# Substitutions in a minibinder against a HIT domain-containing protein

The target was a HIT domain-containing protein.

Target sequence: MHWKENRIKSAKNDTIRMVIKELKGSYVVFGDVQFLPGYCVLLPKREVRLLNDLTLEERQDYLLDMSFVGDAMMKALKPTRVNYEILGNKDYFLHAHLFQRYEWEDESVRYMPVWAYDASNWSNEETAYDSDKHDEIRNKIKNELEQLYNI

Starting binder sequence: GIDIEIEIKYNEDKGNLYIRIKIIIGKYVIDINYLKKDDYDPSILSIKIYDKDKPGKFLLIIVILF

Here is the predicted structure of the unmutated complex.
């Protein structure tokens, strides 16, 4: 439960386990579930409720980071597309969900928002994030981001 | 008749509560999924209606995020 109280601080303190990279305006971290491999969450560098609470400069950096993470995902994992979702109607922390979508997804859900997946997928221990299982994906995405930022 | 299947799973460490209720009436299935989560991902309630012989082709799907 403490992660909800201090999400940005938790990302800074737990950076090695789930964080892929600190970017100019964000932290890109793995989502807790990986039934769509490579699922990431993009966190801002300061605690705000809304995208619109960011200054123009912060917002430019955050949104560009989001699109660059999408570019890195396209190259690293070769999905058919990335879905970008900034929701938060009940969660008062700015965050973006970045979901790779794949041609191998079951036909019943392939063309639907990810939330149409059977809800059990969100609690399935077999597809939960695991630092060993997802090390290769982490390195691929990180390397592509480094190329995009010339680092 | 009417067949009802219920699955309940609770993960005490994560605070996740999952409930699936599957109601089978003739050839039709009403498939209700509920997941209450306490993390970045929203909680989900879905209701799917389909022909039990064509489970991948929904006659109706409703998804509520909360």
């Amino acid at each position: 439960m403490h992660w909800k109280e201090n999400r940005i601080k938790s990302a800074k303190n737990d950076t090695i386990r789930m964080v892929i990279k600190e970017l100019k305006g964000s932290y890109v971290v793995f989502g807790d579930v990986q039934f769509l491999p490579g699922y990431c969450v993009l966190l801002p560098k300061r605690e705000v409720r809304l995208l619109n609470d960011l200054t123009l400069e912060e917002r430019q950096d955050y949104l560009l980071d989001m699109s660059f993470v999408g570019d890195a995902m396209m190259k690293a994992l070769k999905p058919t597309r990335v879905n970008y979702e900034i929701l938060g109607n009940k969660d008062y922390f700015l965050h973006a969900h970045l979901f790779q979508r794949y041609e191998w997804e079951d036909e019943s859900v392939r063309y639907m928002p990810v939330w149409a997946y059977d809800a059990s997928n969100w609690s399935n221990e077999e597809t939960a994030y695991d630092s060993d299982k997802h090390d290769e994906i982490r390195n691929k995405i990180k390397n592509e981001l480094e190329q995009l930022y010339n680092i | 008749g009417i067949d009802i299947e219920i699955e309940i799973k609770y993960n005490e460490d994560k605070g996740n509560l999952y409930i699936r209720i599957k109601i089978i009436i003739g050839k039709y299935v009403i498939d209700i999924n509920y997941l209450k989560k306490d993390d970045y991902d929203p909680s989900i309630l879905s209701i799917k209606i389909y022909d039990k012989d064509k489970p991948g082709k929904f006659l109706l799907i409703i998804v509520i995020l909360f």

All structures and outcomes were computed rather than measured, with each substitution judged from a prediction of the interface.

## Round 1: K37->F

K37->F, in a binder loop, was predicted to be damaging. The lysine had rested against target W122 and hydrogen-bonded to its backbone. Phenylalanine lacks both the donor and the charge, which may explain the loss, but the variant could not be placed reliably on the target. The starting sequence remained the working design.

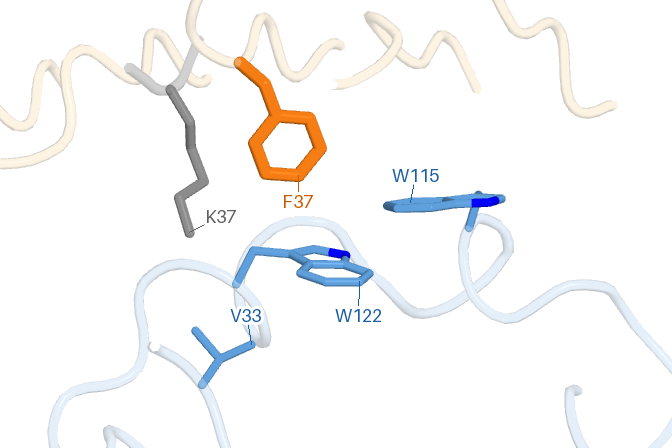
Binder K37->F beside target V33, W115 and W122, with the old side chain gray, the new one orange and target residues blue. Only one of the repeated predictions is pictured each time, with dashes for its possible hydrogen bonds; the text follows the consensus of the predictions, so the two can differ.

## Round 2: G56->A/F66->I

G56->A/F66->I gave a predicted loss and was dropped. Binder G56, in a loop, had only grazed target S108, as F66 in the binder's fifth strand had grazed target K90. These marginal contacts did not explain the result, and the variant's binding geometry was uncertain.

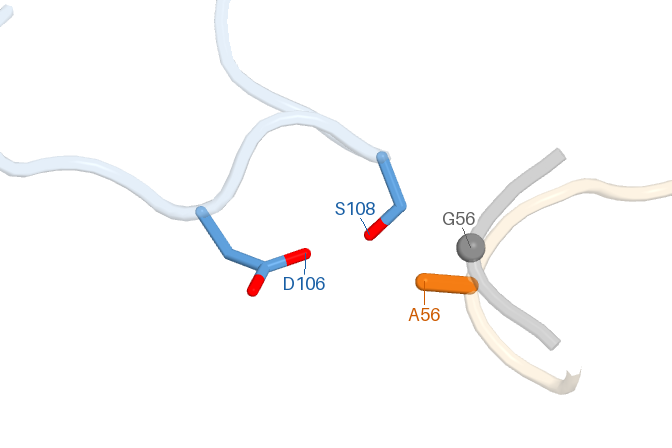
Binder G56->A with target D106 and S108.

## Round 3: N33->R/Y40->P

The pair N33->R/Y40->P was predicted to be damaging and was not kept. Binder N33, in the third strand, had hydrogen-bonded to the backbone of target A119. The binder's loop residue Y40 had lain against target R7, V41 and L43, with a backbone hydrogen bond to target H95. Proline would remove that aromatic surface and constrain the loop, but no dependable complex emerged, and neither substitution could be blamed alone.

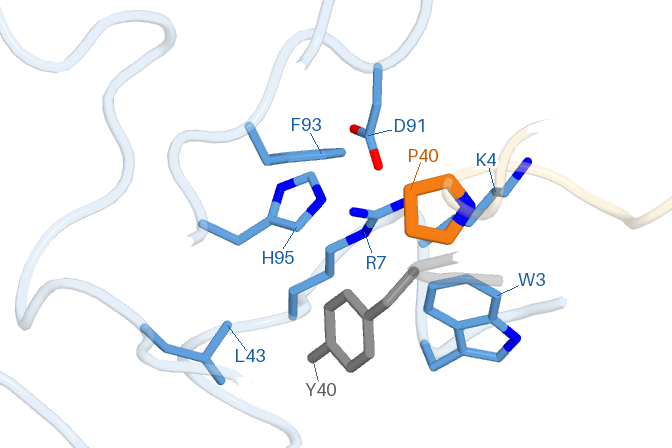
Binder Y40->P, laid onto the earlier design's pose, with target R7, L43, F93 and H95.

## Round 4: D39->R/G56->T

Two loop substitutions, D39->R/G56->T, brought a predicted loss. Binder D39 had sat near the like-charged target D32, while binder G56 had scarcely reached target S108. Reversing the charge might have relieved repulsion, so the old contacts offered no explanation, and the new arrangement was too uncertain to interpret. The working design stayed unchanged.

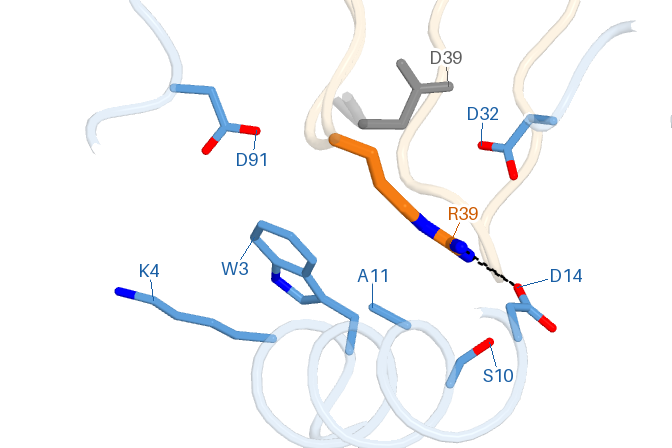
Binder D39->R with target W3, K4, D32 and D91.

## Round 5: N33->Q

N33->Q produced a large predicted gain and entered the working design. Like asparagine, glutamine touched target A119 and hydrogen-bonded to its backbone, but it also packed against target D118 and formed a hydrogen bond there. The extra methylene probably let the amide span both residues. Elsewhere, binder K48 gained a salt bridge to target D118, and binder L35 met target S123.

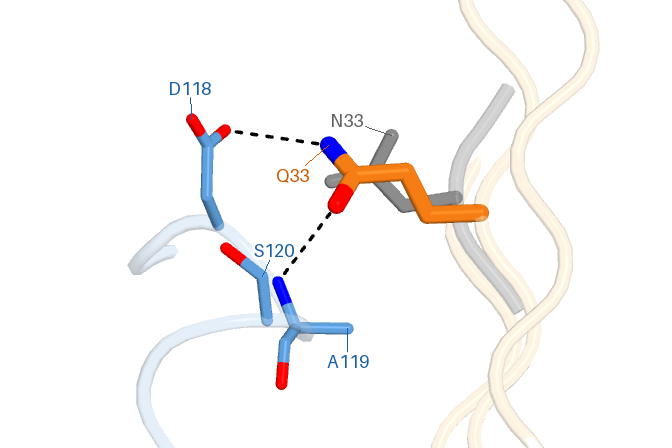
Binder N33->Q with target D118, A119 and S120.

## Round 6: K36->W/F58->S

K36->W/F58->S was predicted to be severely damaging and was discarded. Position 36, in the binder's third strand, made no lasting target contact with either side chain. At loop position 58, serine gave up phenylalanine's packing against target S108.

Binder Y18 also lost its contact with target A119, and binder Q33 lost its packing against target D118 and its bond to the A119 backbone. A new hydrogen bond from binder S43 to target K90 evidently did not compensate. Removing the ring was a plausible cause, though it was not tested alone.

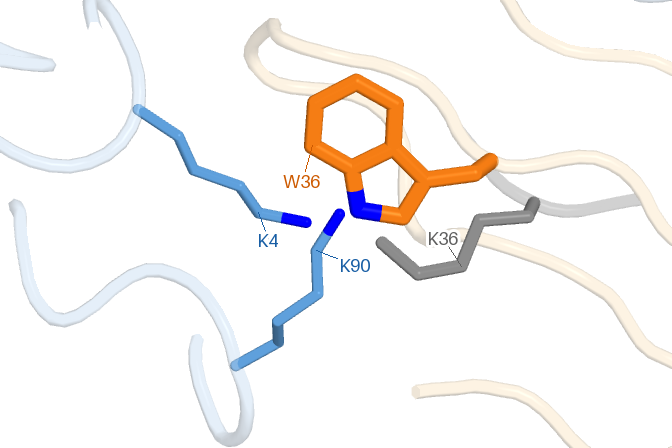
Binder K36->W with target K4 and K90.

## Round 7: R20->T/L35->F

A large predicted loss followed R20->T/L35->F, and neither was retained. R20, in the binder's second strand, had formed a salt bridge with target D118, whereas the short, neutral threonine made no persistent contact. On the third strand, phenylalanine covered the same target residues as leucine: A119, W122 and S123.

Hydrogen bonds from binder N11 to target E125 and from binder K37 to target W122 also disappeared. The missing charge, the added bulk or both could have been responsible.

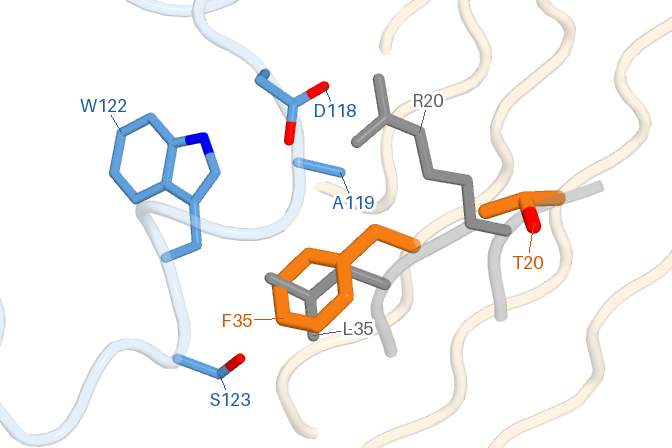
Binder R20->T/L35->F with target D118, A119, W122 and S123.

## Round 8: N16->I

N16->I, in the second strand, was predicted to be tolerated, with no clear change, and was not adopted. Asparagine had brushed target S123, and isoleucine only skimmed that residue and target W122, as befits a peripheral site. Binder L35 lost its contact with target S123, and binder K37 its hydrogen bond to target W122, at no evident cost.

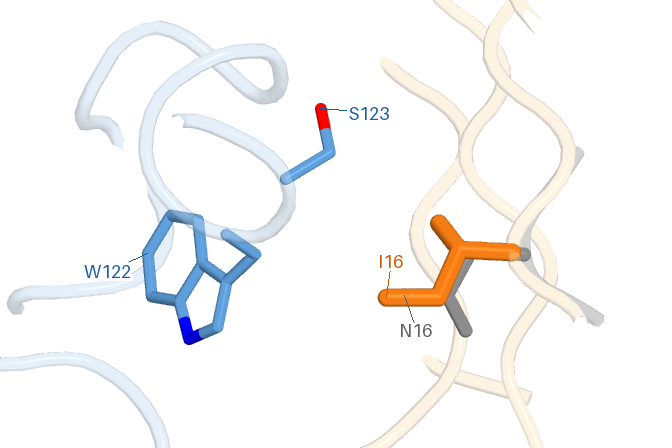
Binder N16->I with target W122 and S123.

## Round 9: N11->Y/K37->I

N11->Y/K37->I led to a large predicted loss and was set aside. N11, in the binder's first strand, had hydrogen-bonded to target E125, and binder K37 to the backbone of target W122. Both polar side chains were replaced at once, and without a credible model of the complex their effects could not be separated.

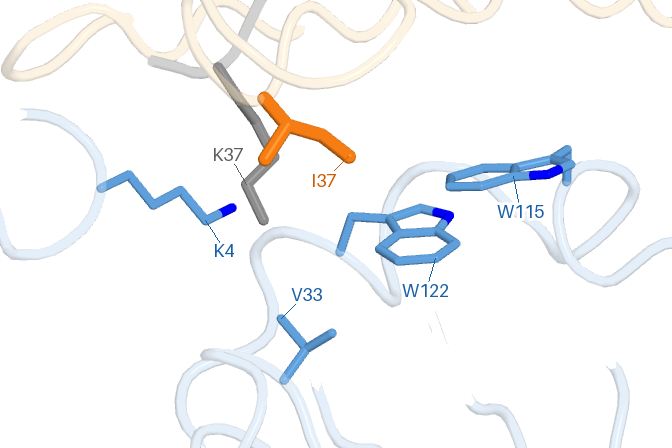
Binder K37->I with target K4, V33, W115 and W122.

## Round 10: K37->M

K37->M was predicted to be strongly damaging, so lysine stayed. Methionine preserved the packing against target W122 but could not donate the hydrogen bond to its backbone. Neighbouring contacts shifted too: binder Y40 left target V41, and binder D41 paired with target K4 while approaching the like-charged target D32.

A long, flexible side chain therefore seemed insufficient without the amine. Since the same hydrogen bond had vanished harmlessly in round 8, lysine's charge or its influence on the loop probably mattered beyond that bond.

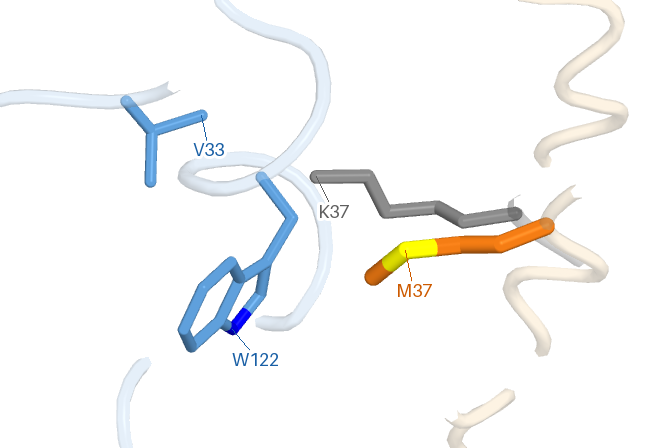
Binder K37->M with target V33 and W122.

## Round 11: K37->I

On its own, K37->I gave a large predicted loss and was rejected. The variant had no trustworthy placement to compare with lysine's contacts at target W122, but it showed that this substitution could suffice for the loss in round 9. Aromatic, linear and branched hydrophobic replacements had all fared worse, suggesting a need for a polar, positively charged tip.

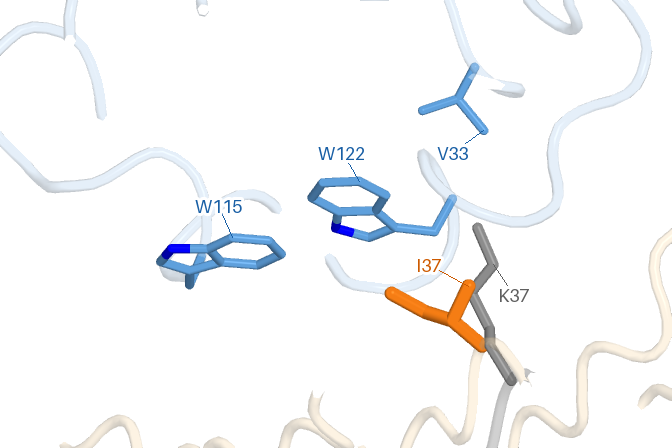
Binder K37->I with target V33, W115 and W122.

## Round 12: D41->I/S43->N

D41->I/S43->N was predicted to be advantageous, and both were carried forward. In the binder loop, D41 had touched target Y39 and W122 and hydrogen-bonded to the tyrosine. Isoleucine instead lay against target W115 and W122, while its backbone bonded to target K90. At position 43, in the binder's fourth strand, serine and asparagine alike only grazed that lysine.

A hydrophobic side chain plausibly suited the tryptophans better than a carboxylate, which is costly to shield from water, although neither substitution was isolated. The gain came despite some lost packing by binder L35 and I44.

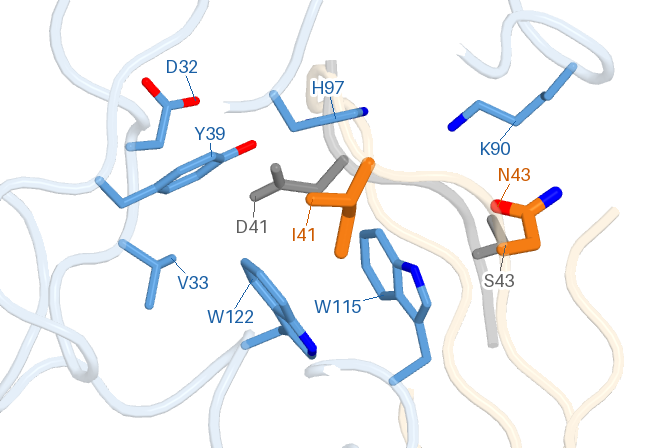
Binder D41->I/S43->N with target Y39, K90, W115 and W122.

## Round 13: D39->S

D39->S yielded a predicted gain and joined the working design. The aspartate had pressed against target D32, bringing negative charges together. Serine removed that repulsion, and its backbone hydrogen-bonded to target K90. Binder K37 gained a salt bridge with target D32 and binder I41 reached target Y39, although binder Y40 lost its backbone bond to target H95.

Charge relief was the likely benefit. Arginine had also removed the acid in round 4, but its bulk, its positive charge or the accompanying G56->T may have outweighed that.

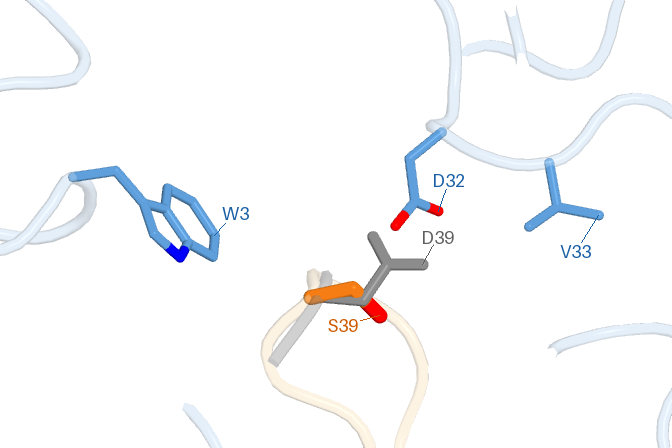
Binder D39->S with target W3, D32 and V33.

## Round 14: Q33->Y

With Q33->Y came a large predicted loss, and glutamine was retained. Tyrosine lay against target D118 and A119 and bonded to the backbone of target Y117, but gave up glutamine's hydrogen bonds to the first two. The backbones of binder K37 and S39 also lost their bonds to target K90. The site appeared to favor an amide of suitable reach, with asparagine too short and a rigid ring a poor substitute.

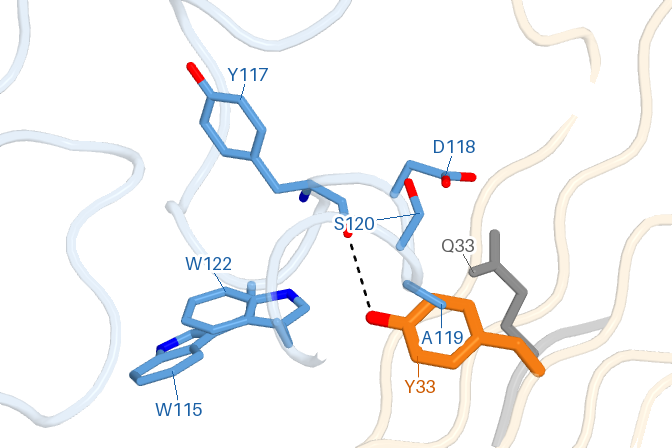
Binder Q33->Y with target Y117, D118 and A119.

## Round 15: R20->E

The charge reversal R20->E was predicted to be damaging and was not taken up. It replaced the salt bridge to target D118 with a close approach of like charges. Binder K48 lost its own bridge to that aspartate, and binder Q33 shifted its packing to target A119. Together with the loss when threonine occupied this position, this suggested that positive charge was useful here.

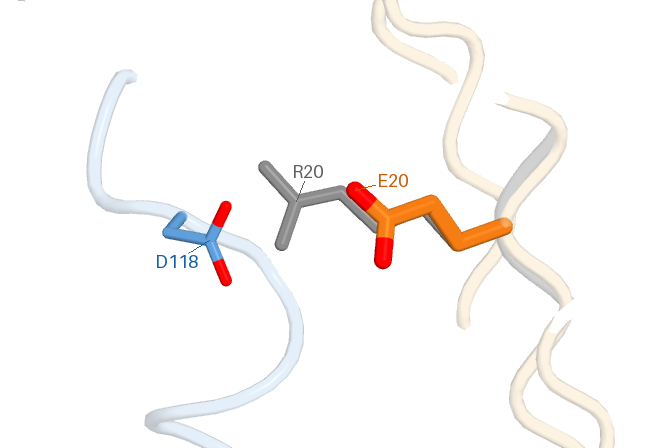
Binder R20->E with target D118.

## Round 16: K36->D

K36->D was predicted to be tolerated but offered no clear advantage, leaving the working design as it was. Neither side chain held a steady contact with the target, which probably explained why a charge reversal mattered so little right beside the sensitive binder K37.

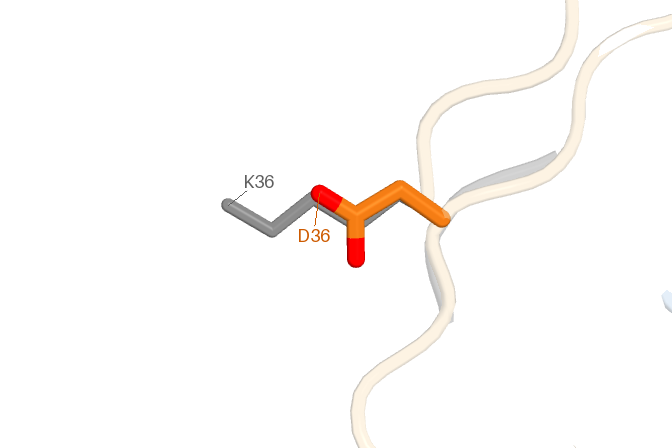
Binder K36->D, with no target residue close enough to be drawn.

## The resulting design

The best design was that of round 13, carrying N33->Q/D39->S/D41->I/S43->N. It showed a large predicted gain over the start and a confidently modelled interface.

Final binder sequence: GIDIEIEIKYNEDKGNLYIRIKIIIGKYVIDIQYLKKDSYIPNILSIKIYDKDKPGKFLLIIVILF

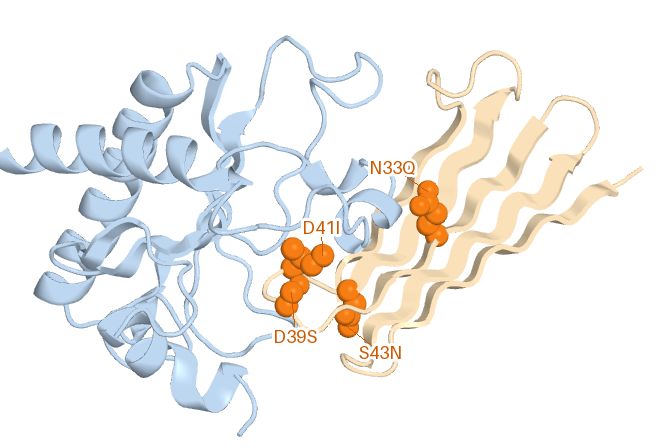
The whole final complex, with the target pale blue, the binder pale orange and the side chains that differ from the start as orange spheres.

## What the predictions favored

Around target D118 and A119, the predictions favored polar complementarity: glutamine at binder position 33 to hydrogen-bond to both, and positive side chains at binder positions 20 and 48 to pair with the aspartate.

Against target W115 and W122, the preferred surface was hydrophobic, supplied by binder L35, I41, P42, I44, V63 and L65. Binder Y40 spread its ring against target W3, R7, V41, L43 and H95, while binder Y18, F58 and I61 added further packing. These roles rested on modelled contacts and, in some cases, paired substitutions, so they were less firmly established.

Near target D32, the predictions favored lysine at binder position 37 and a small, neutral serine at 39, both with backbones bonded to target K90. Binder positions 16 and 36 each tolerated the single substitution tried there. The choices to avoid on the binder were a hydrophobic residue at 37, a bulky ring at 33, and an acid at 20 or 39 facing one of the target's aspartates.